The target was bacterial ferrous iron transport protein A.

Target sequence: MDATLTDLRSETAVLDPLPSRPTSLADLPTGQPARVREVRLPQAGSGHGHGAQLVLRLLEIGFVPGESVSVVAIGPGGREPLAVRVAGALFALRLHEAEHVLVEPL

Starting nanobody, numbered sequentially: QVQLVESGGGLVQPGGSLRLSCAASGSTSGLLEMGWYRQAPGEQRESVASMDNLGGAYYADSVKGRFTISRDNAKNTVALQMNSLKPEDTAVYYCHAYVFEGGGIVQYWGQGTQVTVSS

Predicted starting complex, target first:
């Protein structure tokens, strides 16, 4: 049997690498511009109702899909609070709040 | 510059209550968060409660359910209602603020107010 039956096209059903995991605002480097992708609910078994209040508060202040966002400063301890600029306004977020804001780095 | 002035400390029996108050004055346009730390003799200063400019409140585990932080944004004041006080709550309580200023986050501290819980 001649090697002409060997298909040079990849026969593997190996999927393309998955897209990069979504970046949360908590992981966004200081000064990196981004857009809000979504605000996700917390994954706590007992805290589900409190997660909805957090999501509503974040949406009310401007963390809506497509909105420009950046981390402009981090507190003296090097982790939190984050000073976050969104829709032209400045807010303090803790890491556990920022983790709920998924962003698309630009 | 921001100045923080506390009031409301004192001596109280176990199980009693106190209310601390703190007012911020000066250049408060960048005020991000106000709250309370405490320091007992020989210990590190620790966070007790804070409230950010979104209305989010944080409490140390040791005070949850007993202490309530509130904030009056119009007056730039923060208050700490301390109920069911225990001897281990004895400390100097400091008002604290994070302020966005000069491209970074700067901390400001009050002078401290003594809280003593003793039978």
């Amino acid at each position: 049997m001649d090697a002409t039956l060997t298909d040079l096209r990849s026969e593997t059903a190996v999927l393309d690498p998955l897209p990069s995991r979504p970046t949360s605002l908590a992981d966004l480097p200081t000064g990196q511009p981004a857009r809000v992708r979504e605000v996700r609910l917390p994954q706590a078994g007992s805290g589900h109702g409190h997660g909805a209040q957090l999501v509503l508060r974040l949406l009310e202040i401007g963390f809506v899909p497509g909105e420009s966002v950046s981390v402009v400063a981090i507190g003296p301890g090097g982790r939190e609070p984050l000073a976050v600029r969104v829709a032209g306004a400045l807010f303090a977020l803790r890491l556990h709040e920022a983790e709920h804001v998924l962003v698309e780095p630009l | 510059q921001v100045q923080l002035v506390e009031s409301g400390g004192g001596l109280v029996q176990p199980g009693g209550s106190l209310r601390l108050s703190c007012a911020a004055s000066g250049s408060t346009s960048g005020l991000l968060e106000m709250g309370w730390y405490r320091q007992a003799p020989g210990e590190q200063r620790e966070s007790v409660a804070s409230m950010d400019n979104l209305g989010g409140a944080y409490y140390a585990d040791s005070v949850k359910g007993r202490f309530t932080i509130s904030r009056d944004n119009a007056k730039n004041t923060v208050a700490l209602q301390m109920n069911s006080l225990k001897p281990e709550d004895t400390a100097v309580y400091y008002c604290h603020a994070y302020v966005f200023e000069g491209g970074g986050i700067v901390q400001y501290w009050g002078q401290g107010t003594q809280v003593t819980v003793s039978s």

Every structure and binding outcome described here was predicted by computation, not measured.

The first mutant combined Y58E in CDR2 with F100Y in CDR3. Y58 had no stable contact, while F100 lay against target strand residues V72, A73 and L90. Predicted affinity increased, making this the current lead. Y100 kept the same partners, and E58 formed a salt bridge with target R94 and a hydrogen bond to H96, despite the nearby negative charge of E97. These bonds probably explained the gain, though neither mutation was tested alone.

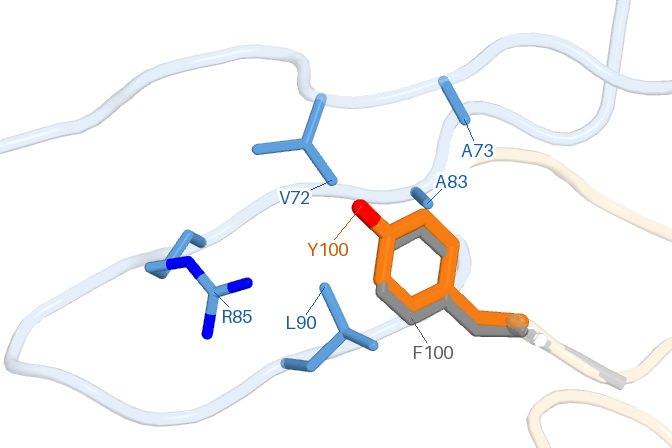
F100Y beside target V72, A73 and L90, with the old side chain gray, the new one orange and target residues blue. Throughout, dashed lines are the polar contacts of just the one model drawn; only those that persist from model to model count as bonds in the text.

G55Y replaced a CDR2 glycine that had no lasting contact. Predicted affinity was essentially unchanged, and the lead stayed. The tyrosine only grazed target R57, apparently adding little, although binder D52 gained a salt bridge with target R94.

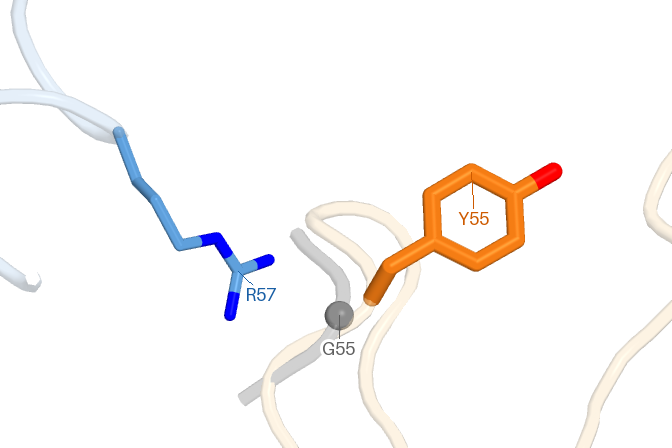
G55Y with target R57.

Q107V altered a CDR3 glutamine resting on target loop residue P76. Predicted affinity decreased relative to the current lead. Valine still touched P76, so the contacts did not explain the loss.

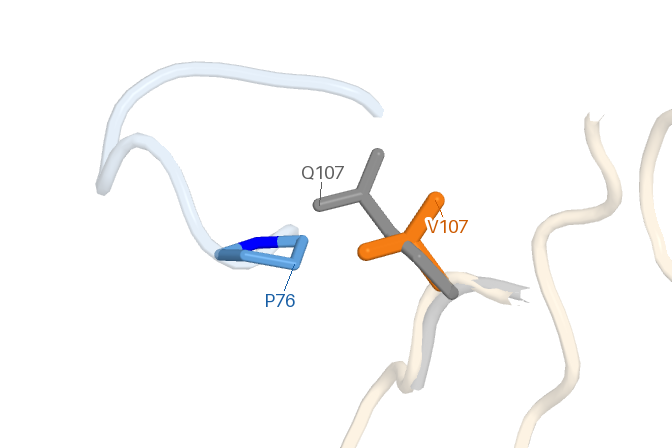
Q107V with target P76.

Next came I105N in CDR3, where isoleucine covered target A73, I74, G75, P76, P81 and A83. Predicted affinity fell sharply, and no reliable binding pose emerged. A short polar amide was probably a poor cover for this largely nonpolar patch.

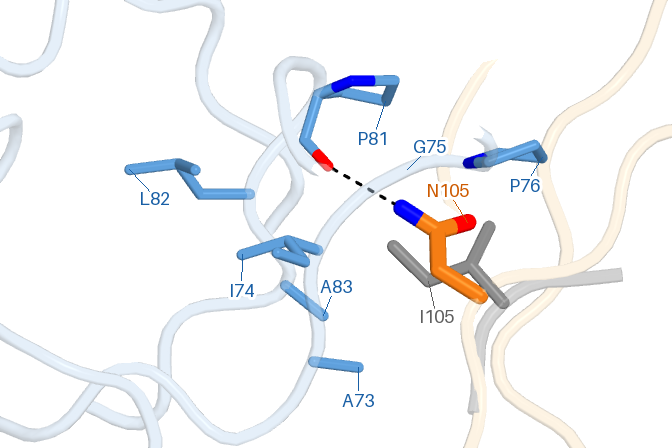
I105N with target A73, I74, G75, P76, P81 and A83.

N53S was paired with Y100A. In CDR2, N53 hydrogen-bonded to the backbone of target L90 and A92 and leaned on F91, while binder Y100 covered target V72, A73 and L90. A large decrease in predicted affinity followed, and the complex could not be modelled with confidence. Shortening both side chains may have removed strand hydrogen bonds and ring packing together, but their shares could not be separated.

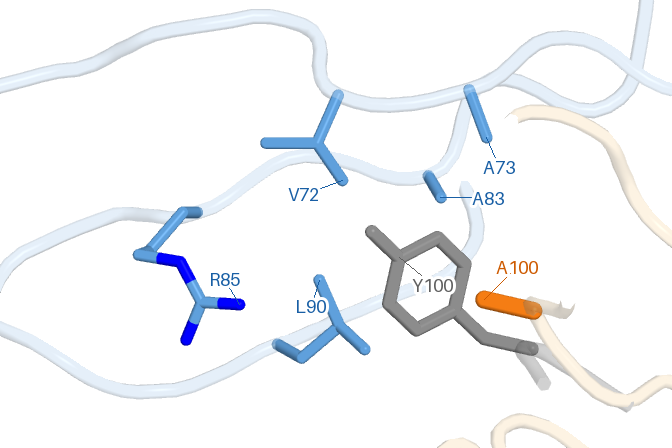
Y100A with target V72, A73 and L90.

L32E changed the CDR1 leucine that touched target L90 and A92. Predicted affinity dropped steeply, leaving no dependable pose. Burying a carboxylate against these nonpolar strand residues would likely cost hydration without supplying a charge partner.

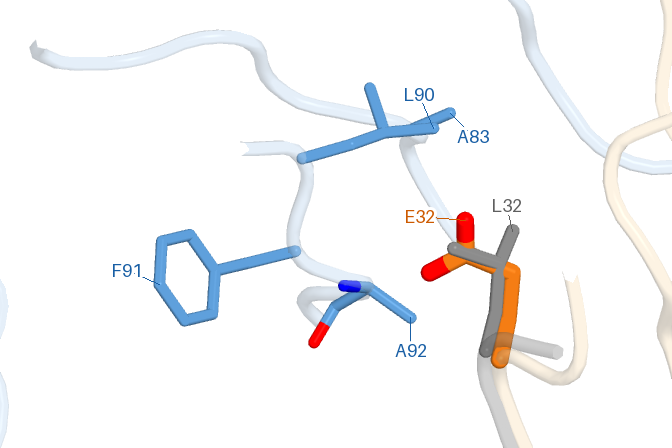
L32E with target L90, F91 and A92.

G56I put a side chain on a CDR2 glycine that had no steady partner. Predicted affinity increased greatly, and the mutant became the current lead. I56 settled against target helix residues Q53, L54 and R57, and its backbone hydrogen-bonded to R94. Binder S50 gained a backbone hydrogen bond to that arginine, and D52 a salt bridge. The isoleucine probably filled unused space by the helix and steadied CDR2.

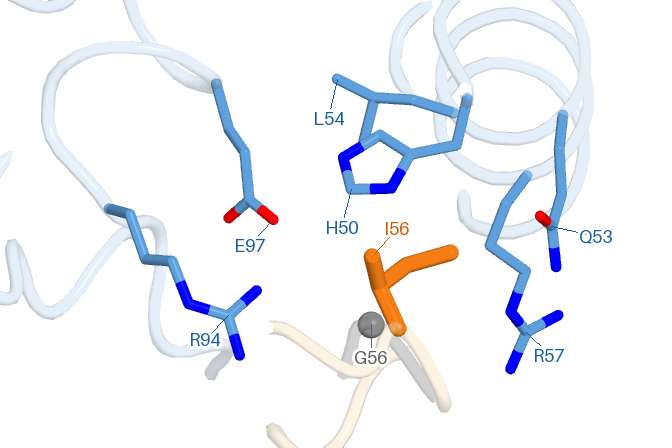
G56I with target Q53, L54, R57 and R94.

Y98S removed the CDR3 ring that lay on target P76 and P81. Against the new lead, predicted affinity decreased strongly. Serine kept no stable contact, and a new one between binder L32 and target F91 did not compensate. The prolines apparently needed a larger side chain to cover them.

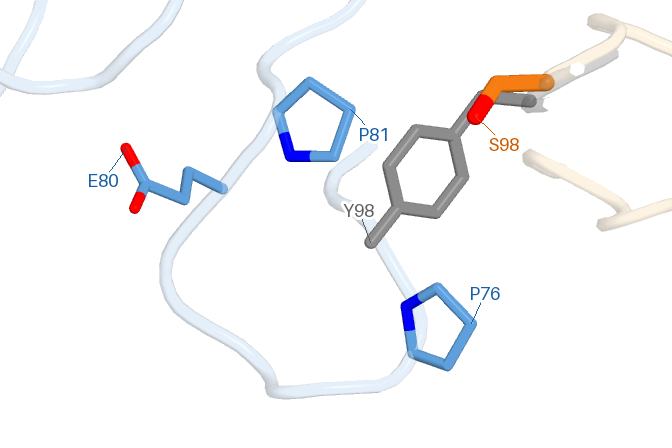
Y98S with target P76 and P81.

The next mutant carried L54W and E58N in CDR2. Binder L54 touched target R57, L58, I61, F91 and L93, while E58 bonded to target R94 and H96. Predicted affinity decreased. Tryptophan reached further, adding target L54, E97 and a hydrogen bond to the A92 backbone, but N58 only brushed its neighbors. Binder S50 and D52 also lost their bonds to target R94, and I56 lost target Q53. The weakened network around R94 was a plausible cause, though either mutation could have disturbed it.

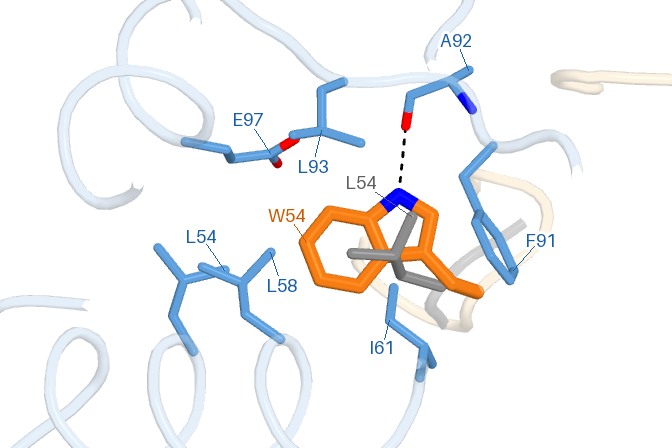
L54W with target L54, L58, I61, F91, A92, L93 and E97.

I56S and Y100W changed the isoleucine against target Q53, L54 and R57 and the tyrosine against target V72, A73 and L90. Predicted affinity was much lower, and the nanobody adopted another pose. S56 had no steady contact, while W100 lay on target A73, G75, P81, L82 and A83. Lost helix packing, the bulkier ring or both could have driven the shift.

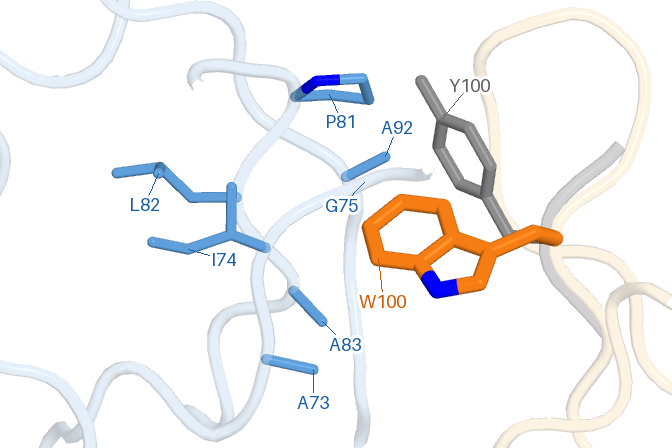
Y100W with target A73, G75, P81, L82 and A83, the old binder laid onto the new pose.

L54I and I105V were tried together. Binder L54 sat between the target's R57–I61 helix segment and strand residues F91 and L93, and I105 spanned target A73–G75, P81 and A83. Predicted affinity held about level, so the lead was retained. I54 kept target I61, F91 and the backbone bond to R57, while V105 kept A73–G75. Both remained nonpolar, which may have made their reduced reach tolerable.

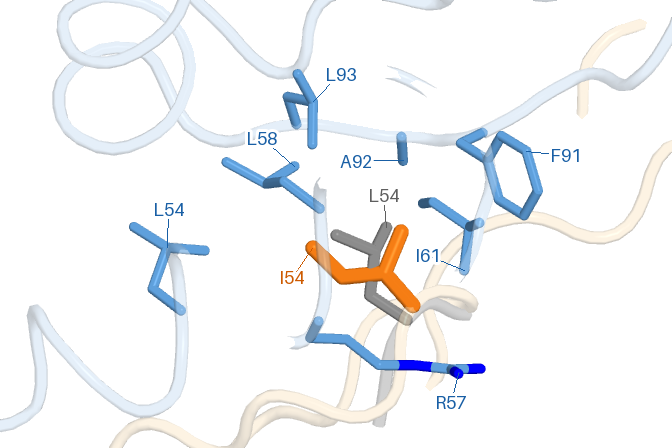
L54I with target R57, L58, I61, F91 and L93.

Y100R exchanged the ring on target V72, A73 and L90 for a positive side chain. Predicted affinity decreased sharply. Arginine retained only L90 and came close to target R85, suggesting charge repulsion on top of lost packing.

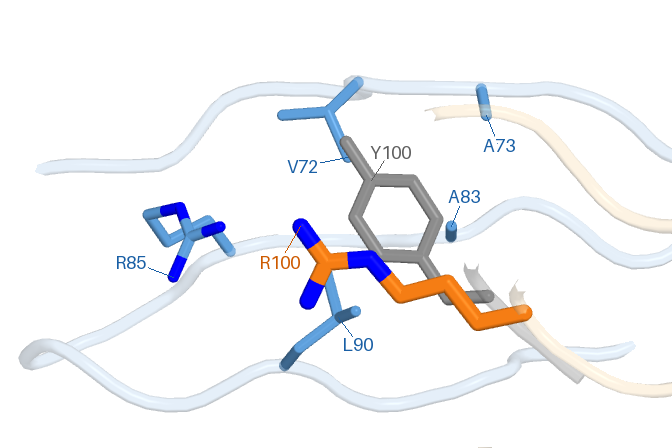
Y100R with target V72, A73, R85 and L90.

D52Y replaced the CDR2 aspartate that formed a salt bridge with target R94 but also sat near negative E97. Predicted affinity increased, and this mutant became the current lead. Y52 packed against target P81, A92, L93 and R94, although binder L54 lost target I61 and F91. Broader packing and relief of repulsion likely outweighed the lost salt bridge.

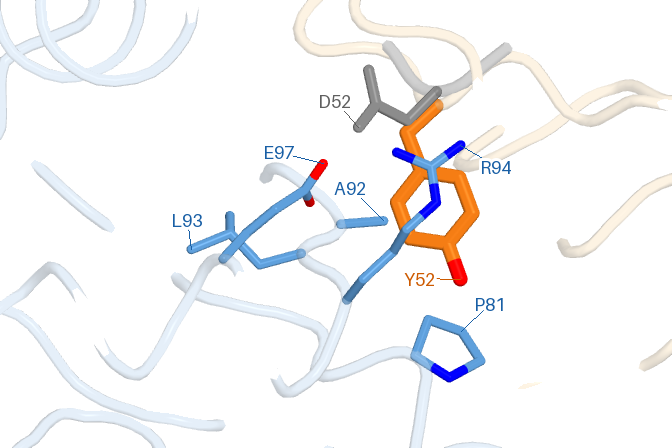
D52Y with target P81, A92, L93, R94 and E97.

Y52S with E58Y then altered both that new ring and the glutamate bonded to target R94 and H96. Predicted affinity fell far below that of the lead. The pose changed, with S52 touching target V72 and hydrogen-bonding to its backbone, and Y58 finding no stable partner. Giving up both holds on R94 may have released CDR2.

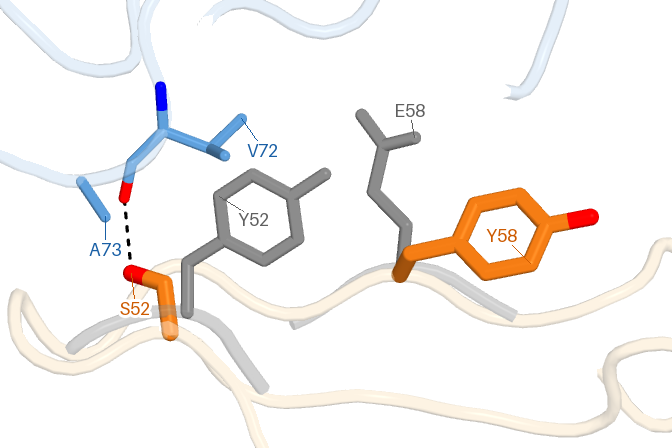
Y52S and E58Y with target V72 and A73, the old binder laid onto the new pose.

I56F was combined with G104R. I56 touched target Q53 and L54, while G104 in CDR3 merely grazed target A73. Predicted affinity hardly moved, and the lead stayed. F56 added target H50 and R57, and binder L54 gained target L58, but binder S50 lost a hydrogen bond to target R94. R104 remained peripheral. The gains and the loss may have cancelled.

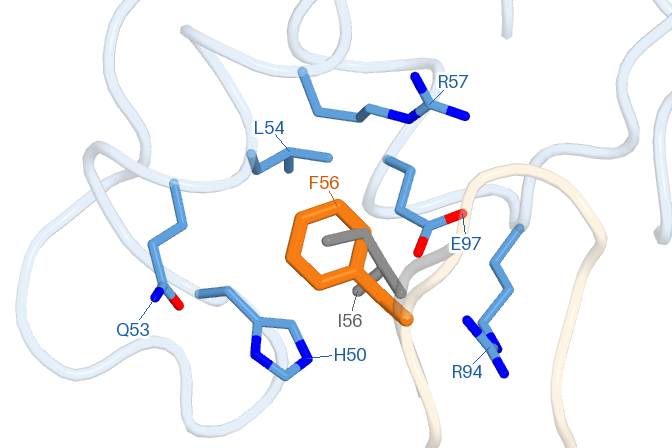
I56F with target H50, Q53, L54, R57 and R94.

Y52L swapped the ring on target P81, A92, L93 and R94 for an aliphatic side chain. Predicted affinity was similar, and the lead was kept. Leucine held all but P81. Binder L54 regained target I61 and F91, while I56 lost its backbone bond to target R94. Uncharged bulk, more than the ring itself, seemed to matter at position 52.

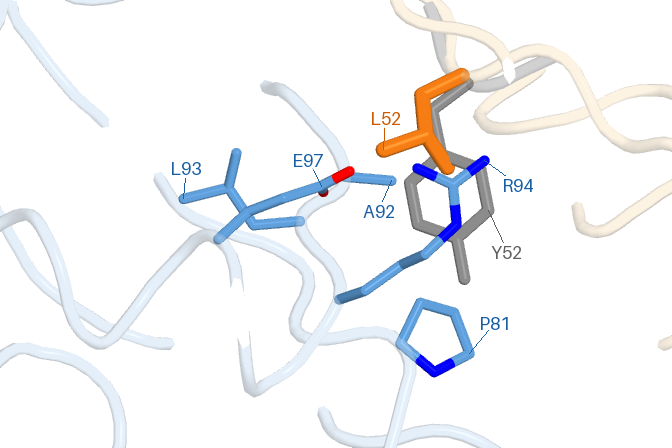
Y52L with target P81, A92, L93 and R94.

Y98L and I105E changed the CDR3 residues lying on target P76 and P81 and on target A73–G75, P81 and A83, respectively. Predicted affinity decreased. Both replacements kept those partners, E105 added a hydrogen bond to the target's A83 backbone, and binder L54 regained target I61. The contacts alone did not explain the decline, but burying a charge or losing the flat ring could have contributed.

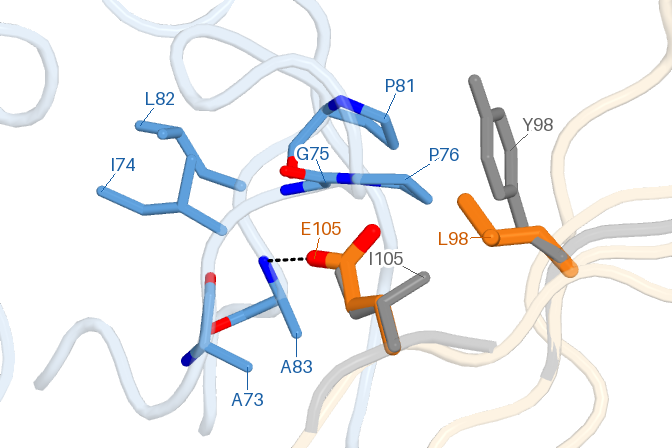
I105E and Y98L with target A73, I74, G75, P76, P81 and A83.

The best design overall carried D52Y, G56I, Y58E and F100Y. Its predicted affinity was far above that of the starting nanobody, and its interface was modelled with confidence.

Final sequence: QVQLVESGGGLVQPGGSLRLSCAASGSTSGLLEMGWYRQAPGEQRESVASMYNLGIAEYADSVKGRFTISRDNAKNTVALQMNSLKPEDTAVYYCHAYVYEGGGIVQYWGQGTQVTVSS

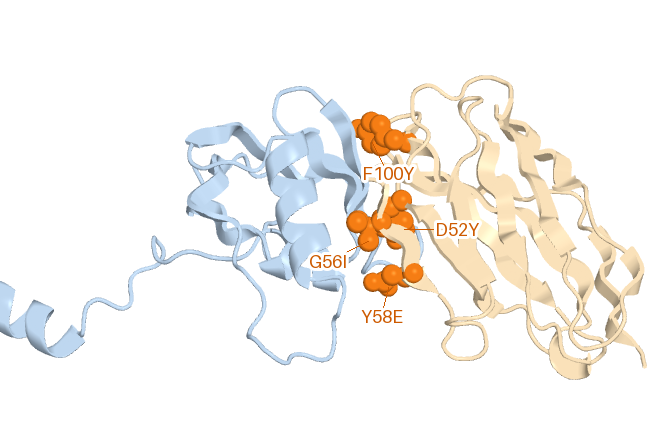
The final complex, with the target pale blue, the binder pale orange and side chains that differ from the start as orange spheres.

In CDR2, the predictions favored a bulky uncharged residue at binder position 52, tyrosine or leucine, and a hydrophobic one at 56, isoleucine or perhaps phenylalanine, against the target's Q53–R57 helix. They also supported keeping S50 and E58 bonded to target R94, N53 along the target's L90–A92 backbone, and leucine or isoleucine at 54, although these positions were changed only in pairs or not at all.

On the target's nonpolar strands and proline-bearing loop, the predictions favored binder L32, Y98, tyrosine or phenylalanine at 100, and isoleucine or possibly valine at 105, with glutamine preferred over valine at 107. They argued against a negative charge at 32, a small side chain at 98, polar residues at 105, and a positive charge at 100 beside target R85.